# Single-residue changes in a minibinder against a Streptomyces ABM domain-containing protein

The target was an ABM domain-containing protein from Streptomyces.

Target sequence: MTSGFALVARFELRDEAGADAFDALVEQMLADVKVHEPGALAYIVHTVPDEPLTRIFYELYEDQAAFDRHQEQPHAQYFLTESEQHTCSLHVTFLRPDAGKTRW

Starting binder sequence: SEEELEEIKRALAAVAFVANRLRARFREEGDEEMLALVEPLLDAVREALHAAYNGEDDLPEKLEELEEAAEEVIRRIQ

This is the structural model for those sequences.
């Protein structure tokens, strides 16, 4: 079916001011992902109802090499290094796409 | 120049990537002495990335500080 690589990243943020700063960094990083990473097939950041300090990232890459290239991008490393001060914890679950529907 | 700045950002991202993996490894190993060297490296690369992305005049100083921190880590790993 697909050889894609995916992950879910769950960020717990320190406080509301930190979450606002985190969201601004996300907006900046997403602009660069859209321009520079055609191999990132989906990059969706979620808020969670009733959990104002939680953000969940769903990321889908066309293959492992696309994911590796994302990790090496300046915008990805800038996001991670700048956002760390606002983050209490980060948990990543790697996924292998199996079946699904997208609106591509 | 704009090309030089983009090259600098790529180099900084490479350093950040390696430094983060080193921190994860030393945390798992419980190597507090190496963590004491890697944390300043991560601080230095964060400050350099910040300066590069925000066009700050002190980027050359931040790059110099980063180089010194990286050399210390490299020296201790070997």
């Amino acid at each position: 079916m697909t050889s894609g690589f995916a992950l879910v990243a769950r960020f717990e943020l320190r406080d509301e001011a930190g979450a606002d700063a985190f969201d601004a960094l996300v907006e900046q990083m997403l602009a660069d992902v859209k321009v520079h990473e055609p191999g990132a097939l989906a990059y969706i950041v979620h808020t969670v109802p009733d959990e104002p300090l939680t953000r969940i990232f769903y990321e889908l890459y066309e293959d492992q090499a696309a994911f590796d290239r994302h990790q090496e991008q300046p915008h990805a490393q800038y996001f991670l290094t700048e956002s760390e001060q606002h983050t209490c914890s980060l948990h990543v679950t790697f996924l292998r796409p199996d079946a699904g529907k997208t609106r591509w | 120049s704009e090309e030089e700045l983009e090259e600098i950002k790529r180099a900084l991202a490479a350093v950040a990537f390696v430094a983060n993996r080193l921190r994860a490894r030393f945390r798992e190993e419980g190597d507090e002495e190496m963590l004491a060297l890697v944390e300043p490296l991560l601080d230095a690369v964060r400050e350099a990335l910040h300066a590069a992305y925000n066009g700050e005049d002190d980027l050359p100083e931040k790059l110099e500080e980063l180089e010194e921190a990286a050399e210390e880590v490299i020296r201790r790993i070997q």

All structures and all effects on binding described here were predicted by computation, and none was measured in an experiment.

## 1. Mutant A13L

The change A13L, in the binder's first helix, was predicted to bind far worse than the starting design, which served as the template. Ala13 had rested against Pro74 and Gln77 of the target, whereas the leucine mutant could not be placed on the target with confidence. Alanine's single methyl group lets a helix approach its partner closely, and the larger, branched leucine probably did not fit in the same space. The change was not kept.

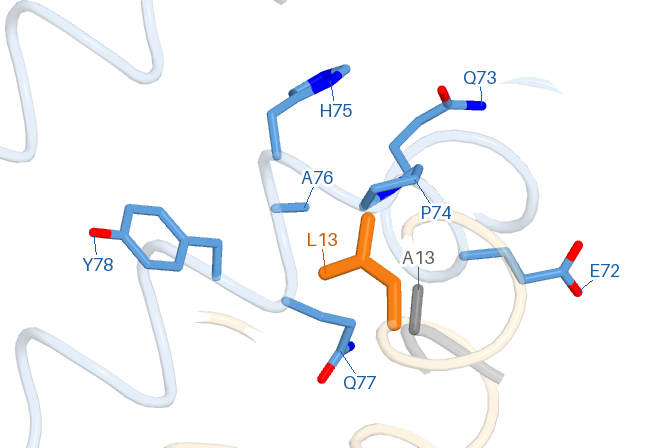
A13L laid onto the template's pose, with the old side chain in gray, the new one in orange and target residues Glu72 to Tyr78 in blue. These views use one predicted model apiece and draw its polar contacts as dashes; only those that persist from model to model count as bonds in the text.

## 2. Mutant K9F

Predicted binding was greatly reduced by K9F, one turn earlier in the same helix. In the template, Lys9 lay against the target's Pro74; with phenylalanine there, no reliable binding arrangement emerged. Lysine can offer a proline ring the flexible hydrocarbon part of its side chain while keeping its charge in water, something a rigid aromatic ring may have been unable to imitate. Lys9 was retained.

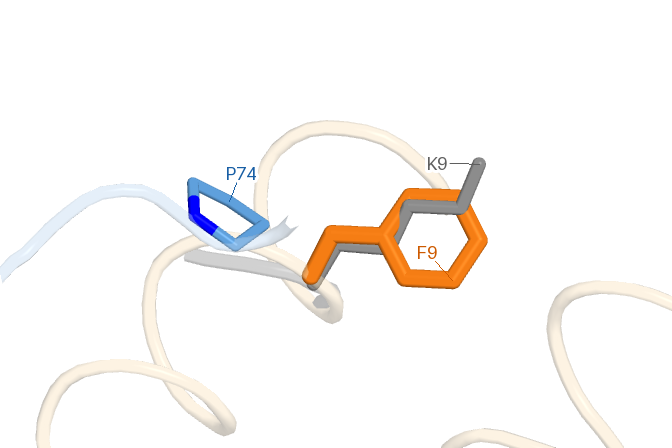
K9F laid onto the template's pose, beside target Pro74.

## 3. Mutant A24Q

With A24Q, farther along the first helix, predicted binding was essentially unchanged. Neither the alanine nor the glutamine made a consistent contact with the target, so the longer polar side chain apparently had nothing to engage or obstruct. The template stayed as it was.

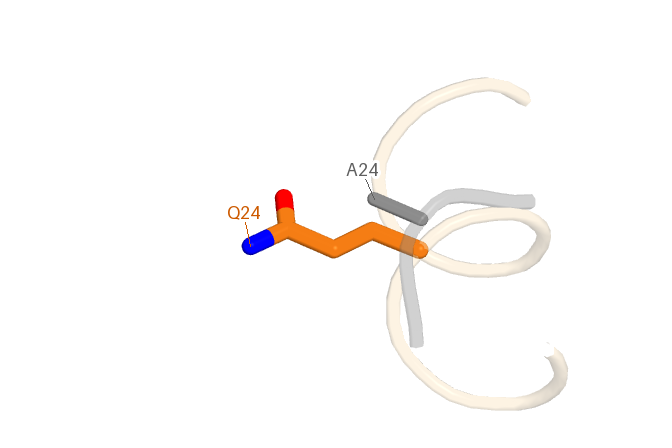
A24Q, with no target residue near enough to be drawn.

## 4. Mutant E7R

The charge reversal E7R, near the start of the first helix, was computed to be about neutral. Position 7 had no lasting contact with the target as either glutamate or arginine. Making the binder more positive at this site thus brought no evident advantage, and Glu7 remained.

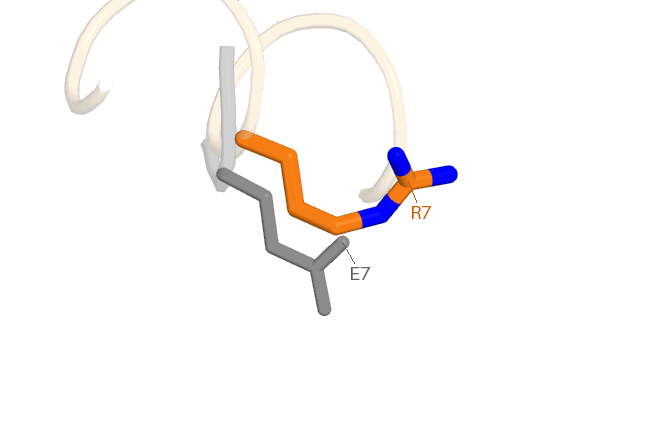
E7R, with no target residue within drawing range.

## 5. Mutant Y53P

The modelled interaction became much weaker with Y53P, in the binder's second helix. Tyr53 had formed hydrogen bonds to the target's backbone at Pro74 and His75 and had leaned against the target's Tyr78. The proline mutant had no dependable position on the target. Proline lacks both the reach and the hydroxyl group of tyrosine, and it also tends to disrupt helices, so lost contacts, a distorted backbone or both could have been responsible. The change was discarded.

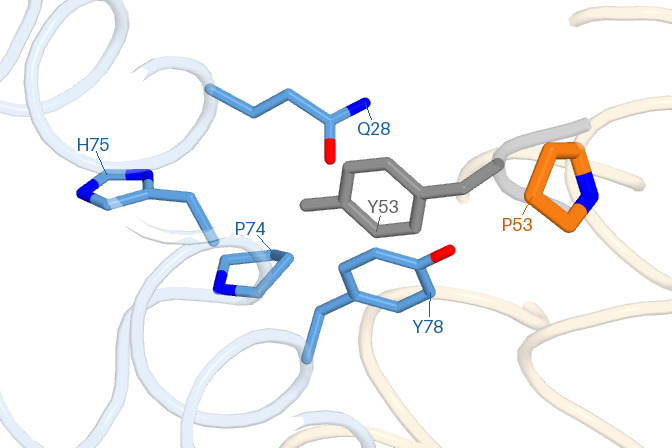
Y53P with target residues Gln28, Pro74, His75 and Tyr78.

## 6. Mutant N54D

At the next position, N54D was expected to hurt binding severely. The binder's Asn54 had been hydrogen-bonded to the target's Tyr78, and after the change the arrangement of the complex was uncertain. Aspartate is nearly the same size as asparagine, which points to chemistry as the likely cause. It lacks the amide's ability to donate a hydrogen bond, and it brings a negative charge toward a target helix that already carries Glu82 and Glu84. Asn54 was kept.

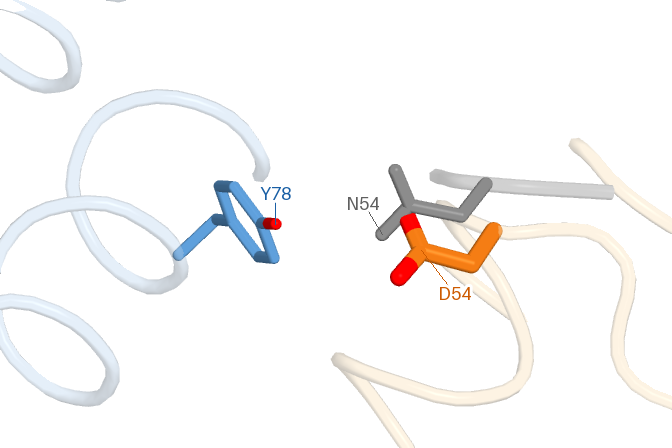
N54D beside target Tyr78.

## 7. Mutant Y53E

The change Y53E was computed to be strongly unfavorable. Where Tyr53 had joined the backbone of target Pro74 and His75 to the ring of target Tyr78, the glutamate mutant gave no trustworthy complex. Glutamate is well suited to helices, so helix disruption alone was unlikely to explain both results at this position. A simpler inference was that the site depended on tyrosine's combination of an aromatic ring and a hydrogen-bond donor, which neither replacement supplied. The template kept Tyr53.

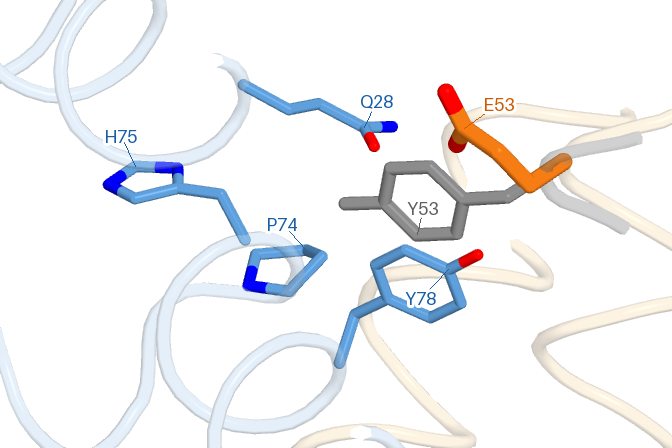
Y53E laid onto the template's pose, with target residues Gln28, Pro74, His75 and Tyr78.

## 8. Mutant K9A

The K9A mutant was predicted to bind much worse than the template. Shortening the side chain removed most of the atoms available to meet the target's Pro74, and the binder was no longer placed reliably. Because both a small residue and a large aromatic one fared poorly here, crowding could not be the whole explanation. Lysine's length, flexibility or positive charge probably mattered, although these mutants did not distinguish among them. Lys9 again stayed.

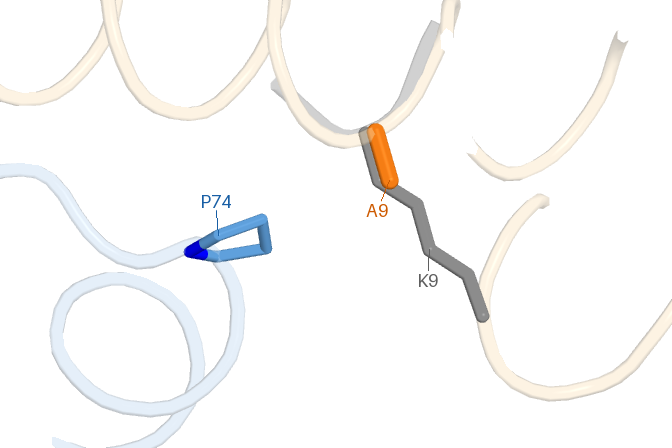
K9A beside target Pro74.

## 9. Mutant R46W

A large drop in predicted binding followed R46W, in the second helix. Arg46 had sat against the target's Thr81, while the tryptophan mutant found no well-defined position. The broad indole ring may have been difficult to accommodate. The change also removed a positive charge near the target's Glu82 and Glu84, which could have mattered even though Arg46 formed no salt bridge with either. It was not carried forward.

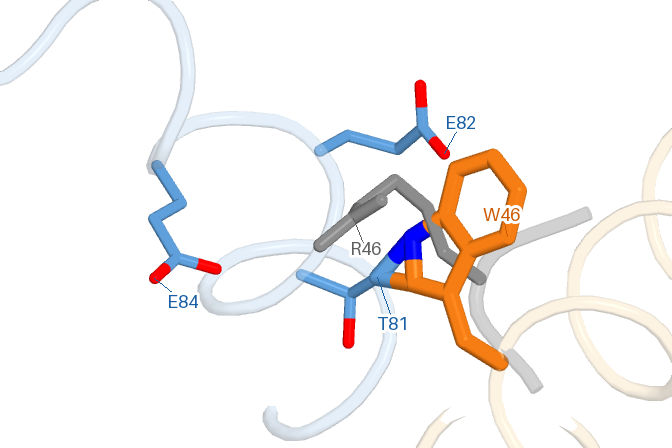
R46W with target residues Thr81, Glu82 and Glu84.

## 10. Mutant R23I

Predicted binding was reduced by R23I, in the first helix. Arg23 had formed a salt bridge with the target's Glu84, and isoleucine made no regular contact in its place. A short, uncharged side chain cannot pair with a carboxylate in this way, which plausibly accounted for the decline. The penalty was smaller than those at binder positions 9, 13, 46, 53 and 54, but the template kept its arginine.

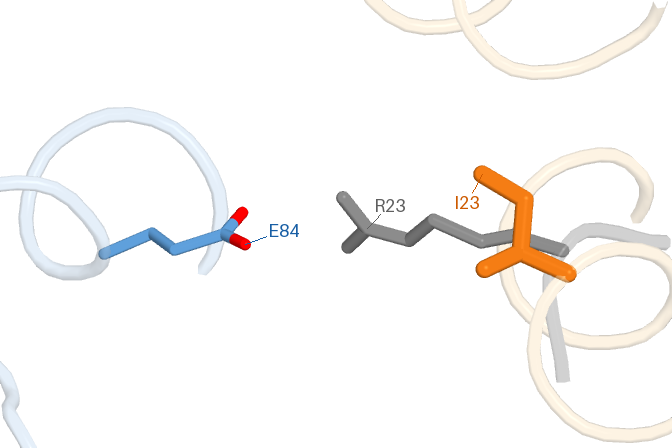
R23I near target Glu84.

## 11. Mutant R23S

The modelled interaction also weakened with R23S. Serine did not stay in contact with the target, so the salt bridge to Glu84 was again absent, and elsewhere the binder's Leu49 lost its contact with the target's Tyr78. A hydrophobic and a small polar replacement had now given similar outcomes, suggesting that arginine's reach and charge were the useful features. Arg23 was retained.

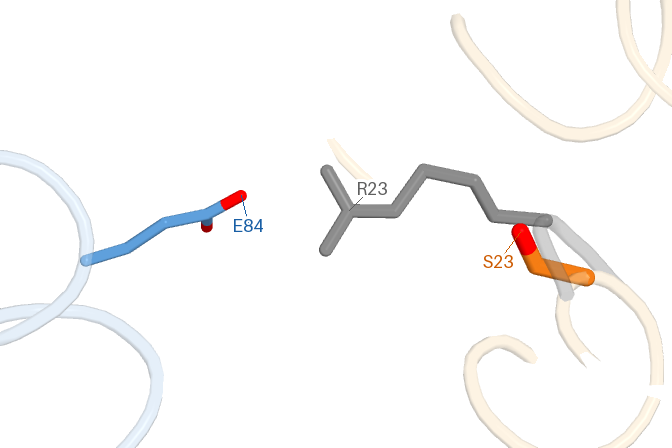
R23S near target Glu84.

## 12. Mutant E47K

The E47K mutant, with a charge reversed in the second helix, was predicted to bind better. Neither Glu47 nor Lys47 touched the target consistently, so direct contacts did not explain the gain. One possibility was a longer-range electrostatic effect, since the neighboring binder residues Arg46 and His50 faced the stretch of target that carries Glu82 and Glu84. If so, location mattered, because the similar reversal at position 7 had been neutral. The E47K mutant became the template.

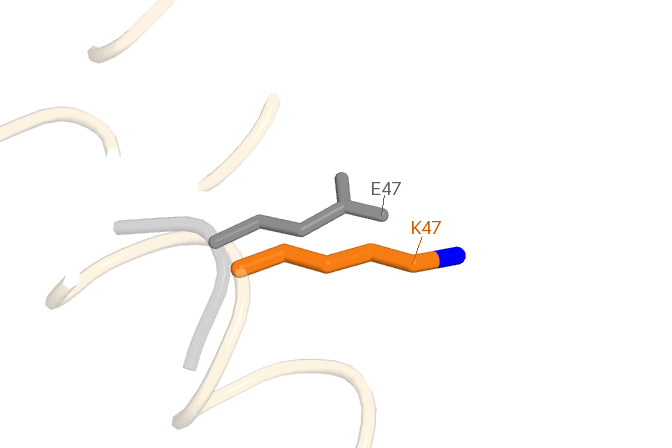
E47K, with no target residue close enough to be shown.

## 13. Mutant A13M

On the template carrying Lys47, A13M was computed to be highly unfavorable. Ala13 had been tucked against the target's Pro74 and Gln77, and the methionine mutant could not be positioned with any certainty. Methionine is unbranched and more adaptable than leucine, yet both caused a large predicted loss. This supported the view that the site had room for only a very small side chain, and Ala13 was kept.

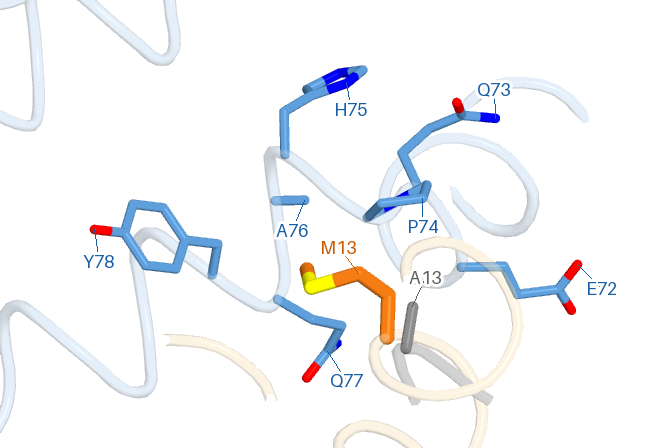
A13M laid onto the template's pose, with target residues Glu72 to Tyr78.

## 14. Mutant R10W

Predicted binding improved with R10W, in the first helix. Arg10 had contacted only Pro74 of the target; tryptophan preserved that contact and added one with Gln73. Flat aromatic rings often sit well against proline, and the indole probably covered more of this surface than the narrow arginine chain had. The contrast with K9F showed that two adjacent binder positions could touch the same proline and still have different requirements. R10W joined E47K in the template.

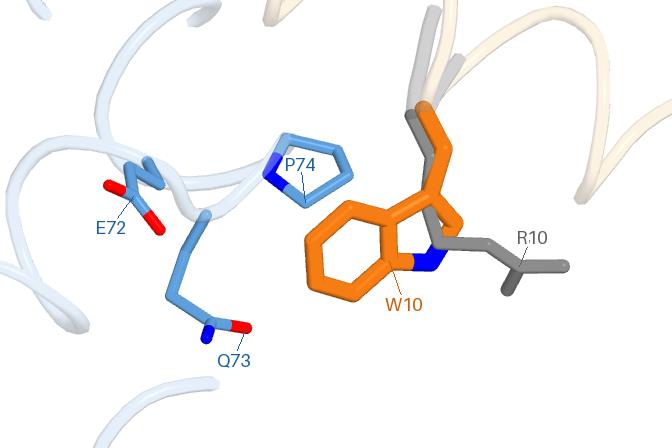
R10W with target residues Glu72, Gln73 and Pro74.

## 15. Mutant N20F

The modelled interaction grew stronger with N20F, also in the first helix. Asn20 had only grazed the target's Gln77, whereas phenylalanine settled against Leu80 and Thr81 of the target. The binder's Leu49 also gained a contact with target Gln77 relative to the template. The leucine side chain and threonine methyl group offer a nonpolar surface, and covering it with a phenyl ring was a likely source of the gain. N20F was carried forward with R10W and E47K.

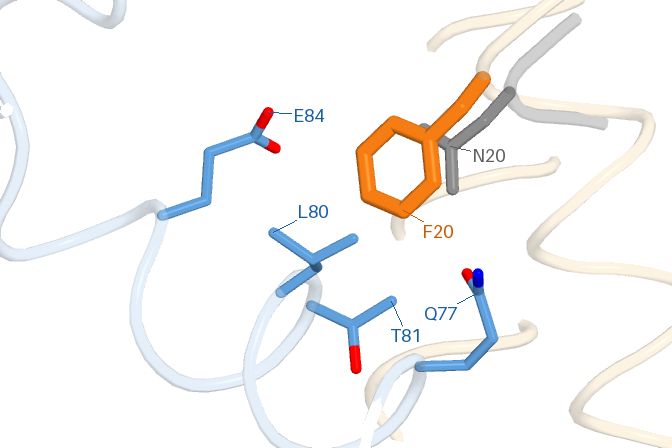
N20F with target residues Gln77, Leu80, Thr81 and Glu84.

## 16. Mutant F17Q

The first-helix change F17Q left predicted binding about where it was. Phe17 had touched the target's Gln71, and glutamine reached Gln71, Glu72 and Gln77. An amide is a reasonable partner for these polar residues, and its wider contacts may have offset the loss of the ring. Touching more of the target did not in itself bring an advantage, and the template kept Phe17.

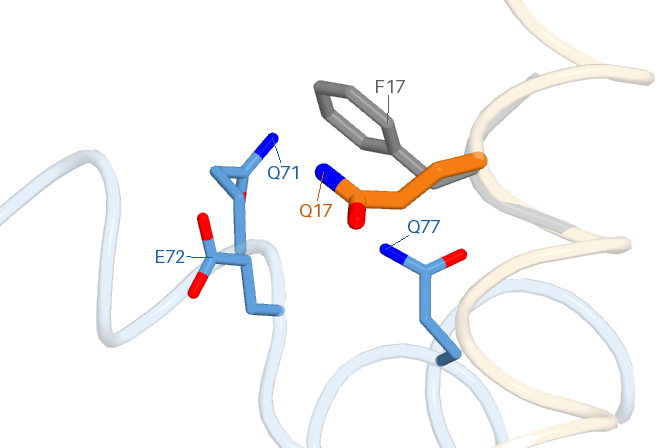
F17Q with target residues Gln71, Glu72 and Gln77.

## 17. Mutant F17V

F17V was expected neither to help nor to hurt appreciably. The smaller valine gave up the contact with target Gln71 and lay against target Gln77 instead. Aromatic, polar and small branched side chains had all performed similarly, suggesting that position 17 bordered the interface without contributing a decisive interaction. The change was not adopted.

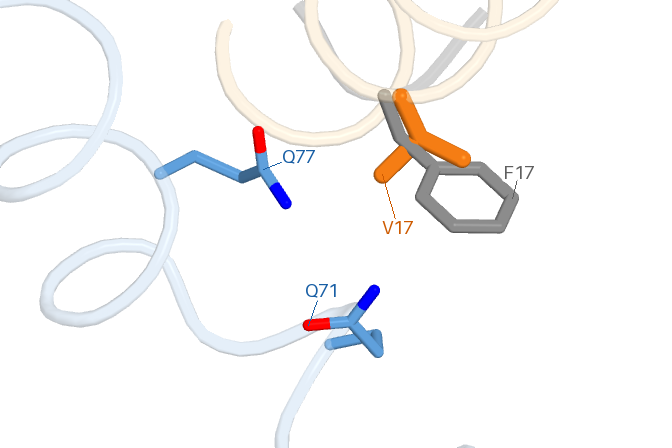
F17V with target residues Gln71 and Gln77.

## The final design and the target's preferences

The best design carried R10W, N20F and E47K. It was predicted to bind far better than the starting design, and its interface was modelled with confidence.

Final binder sequence: SEEELEEIKWALAAVAFVAFRLRARFREEGDEEMLALVEPLLDAVRKALHAAYNGEDDLPEKLEELEEAAEEVIRRIQ

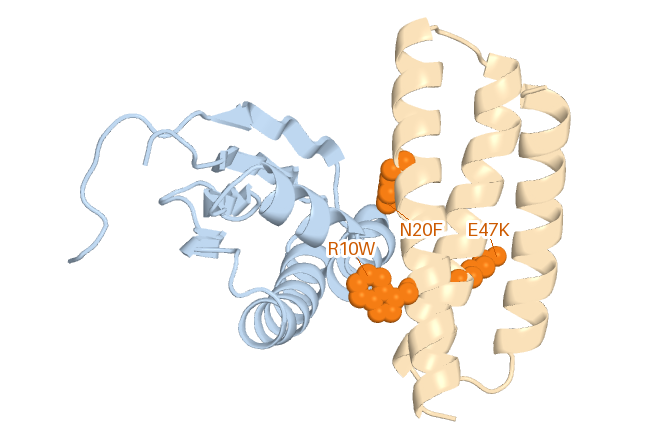
The whole final complex, with the target in pale blue, the binder in pale orange and the side chains introduced by R10W, N20F and E47K as orange spheres.

The predictions favored a binder that laid two helices against the target's surface from Gln71 to Glu84. Around target Pro74, Gln77 and Tyr78, they called for lysine at binder position 9, a side chain as small as alanine at 13, tyrosine at 53 to bond with the backbone, and a neutral amide at 54. Aromatic residues were favored at position 10, where tryptophan finally spanned target Glu72 to Pro74, and at position 20, where phenylalanine covered target Leu80 and Thr81.

Toward the target's Glu82 and Glu84, the predictions favored positive residues on the binder: Arg23 for its salt bridge, Arg46 against target Thr81, and Lys47, whose benefit came without a steady contact. The binder's Ala16, Leu49 and His50 also lined the interface, the last hydrogen-bonded to target Glu82, but they were never varied. Positions 7, 17 and 24 tolerated the replacements tried. The changes computed to be worth avoiding were added bulk at 13, phenylalanine or alanine at 9, proline or glutamate at 53, aspartate at 54, tryptophan at 46 and loss of the long, charged side chain at 23.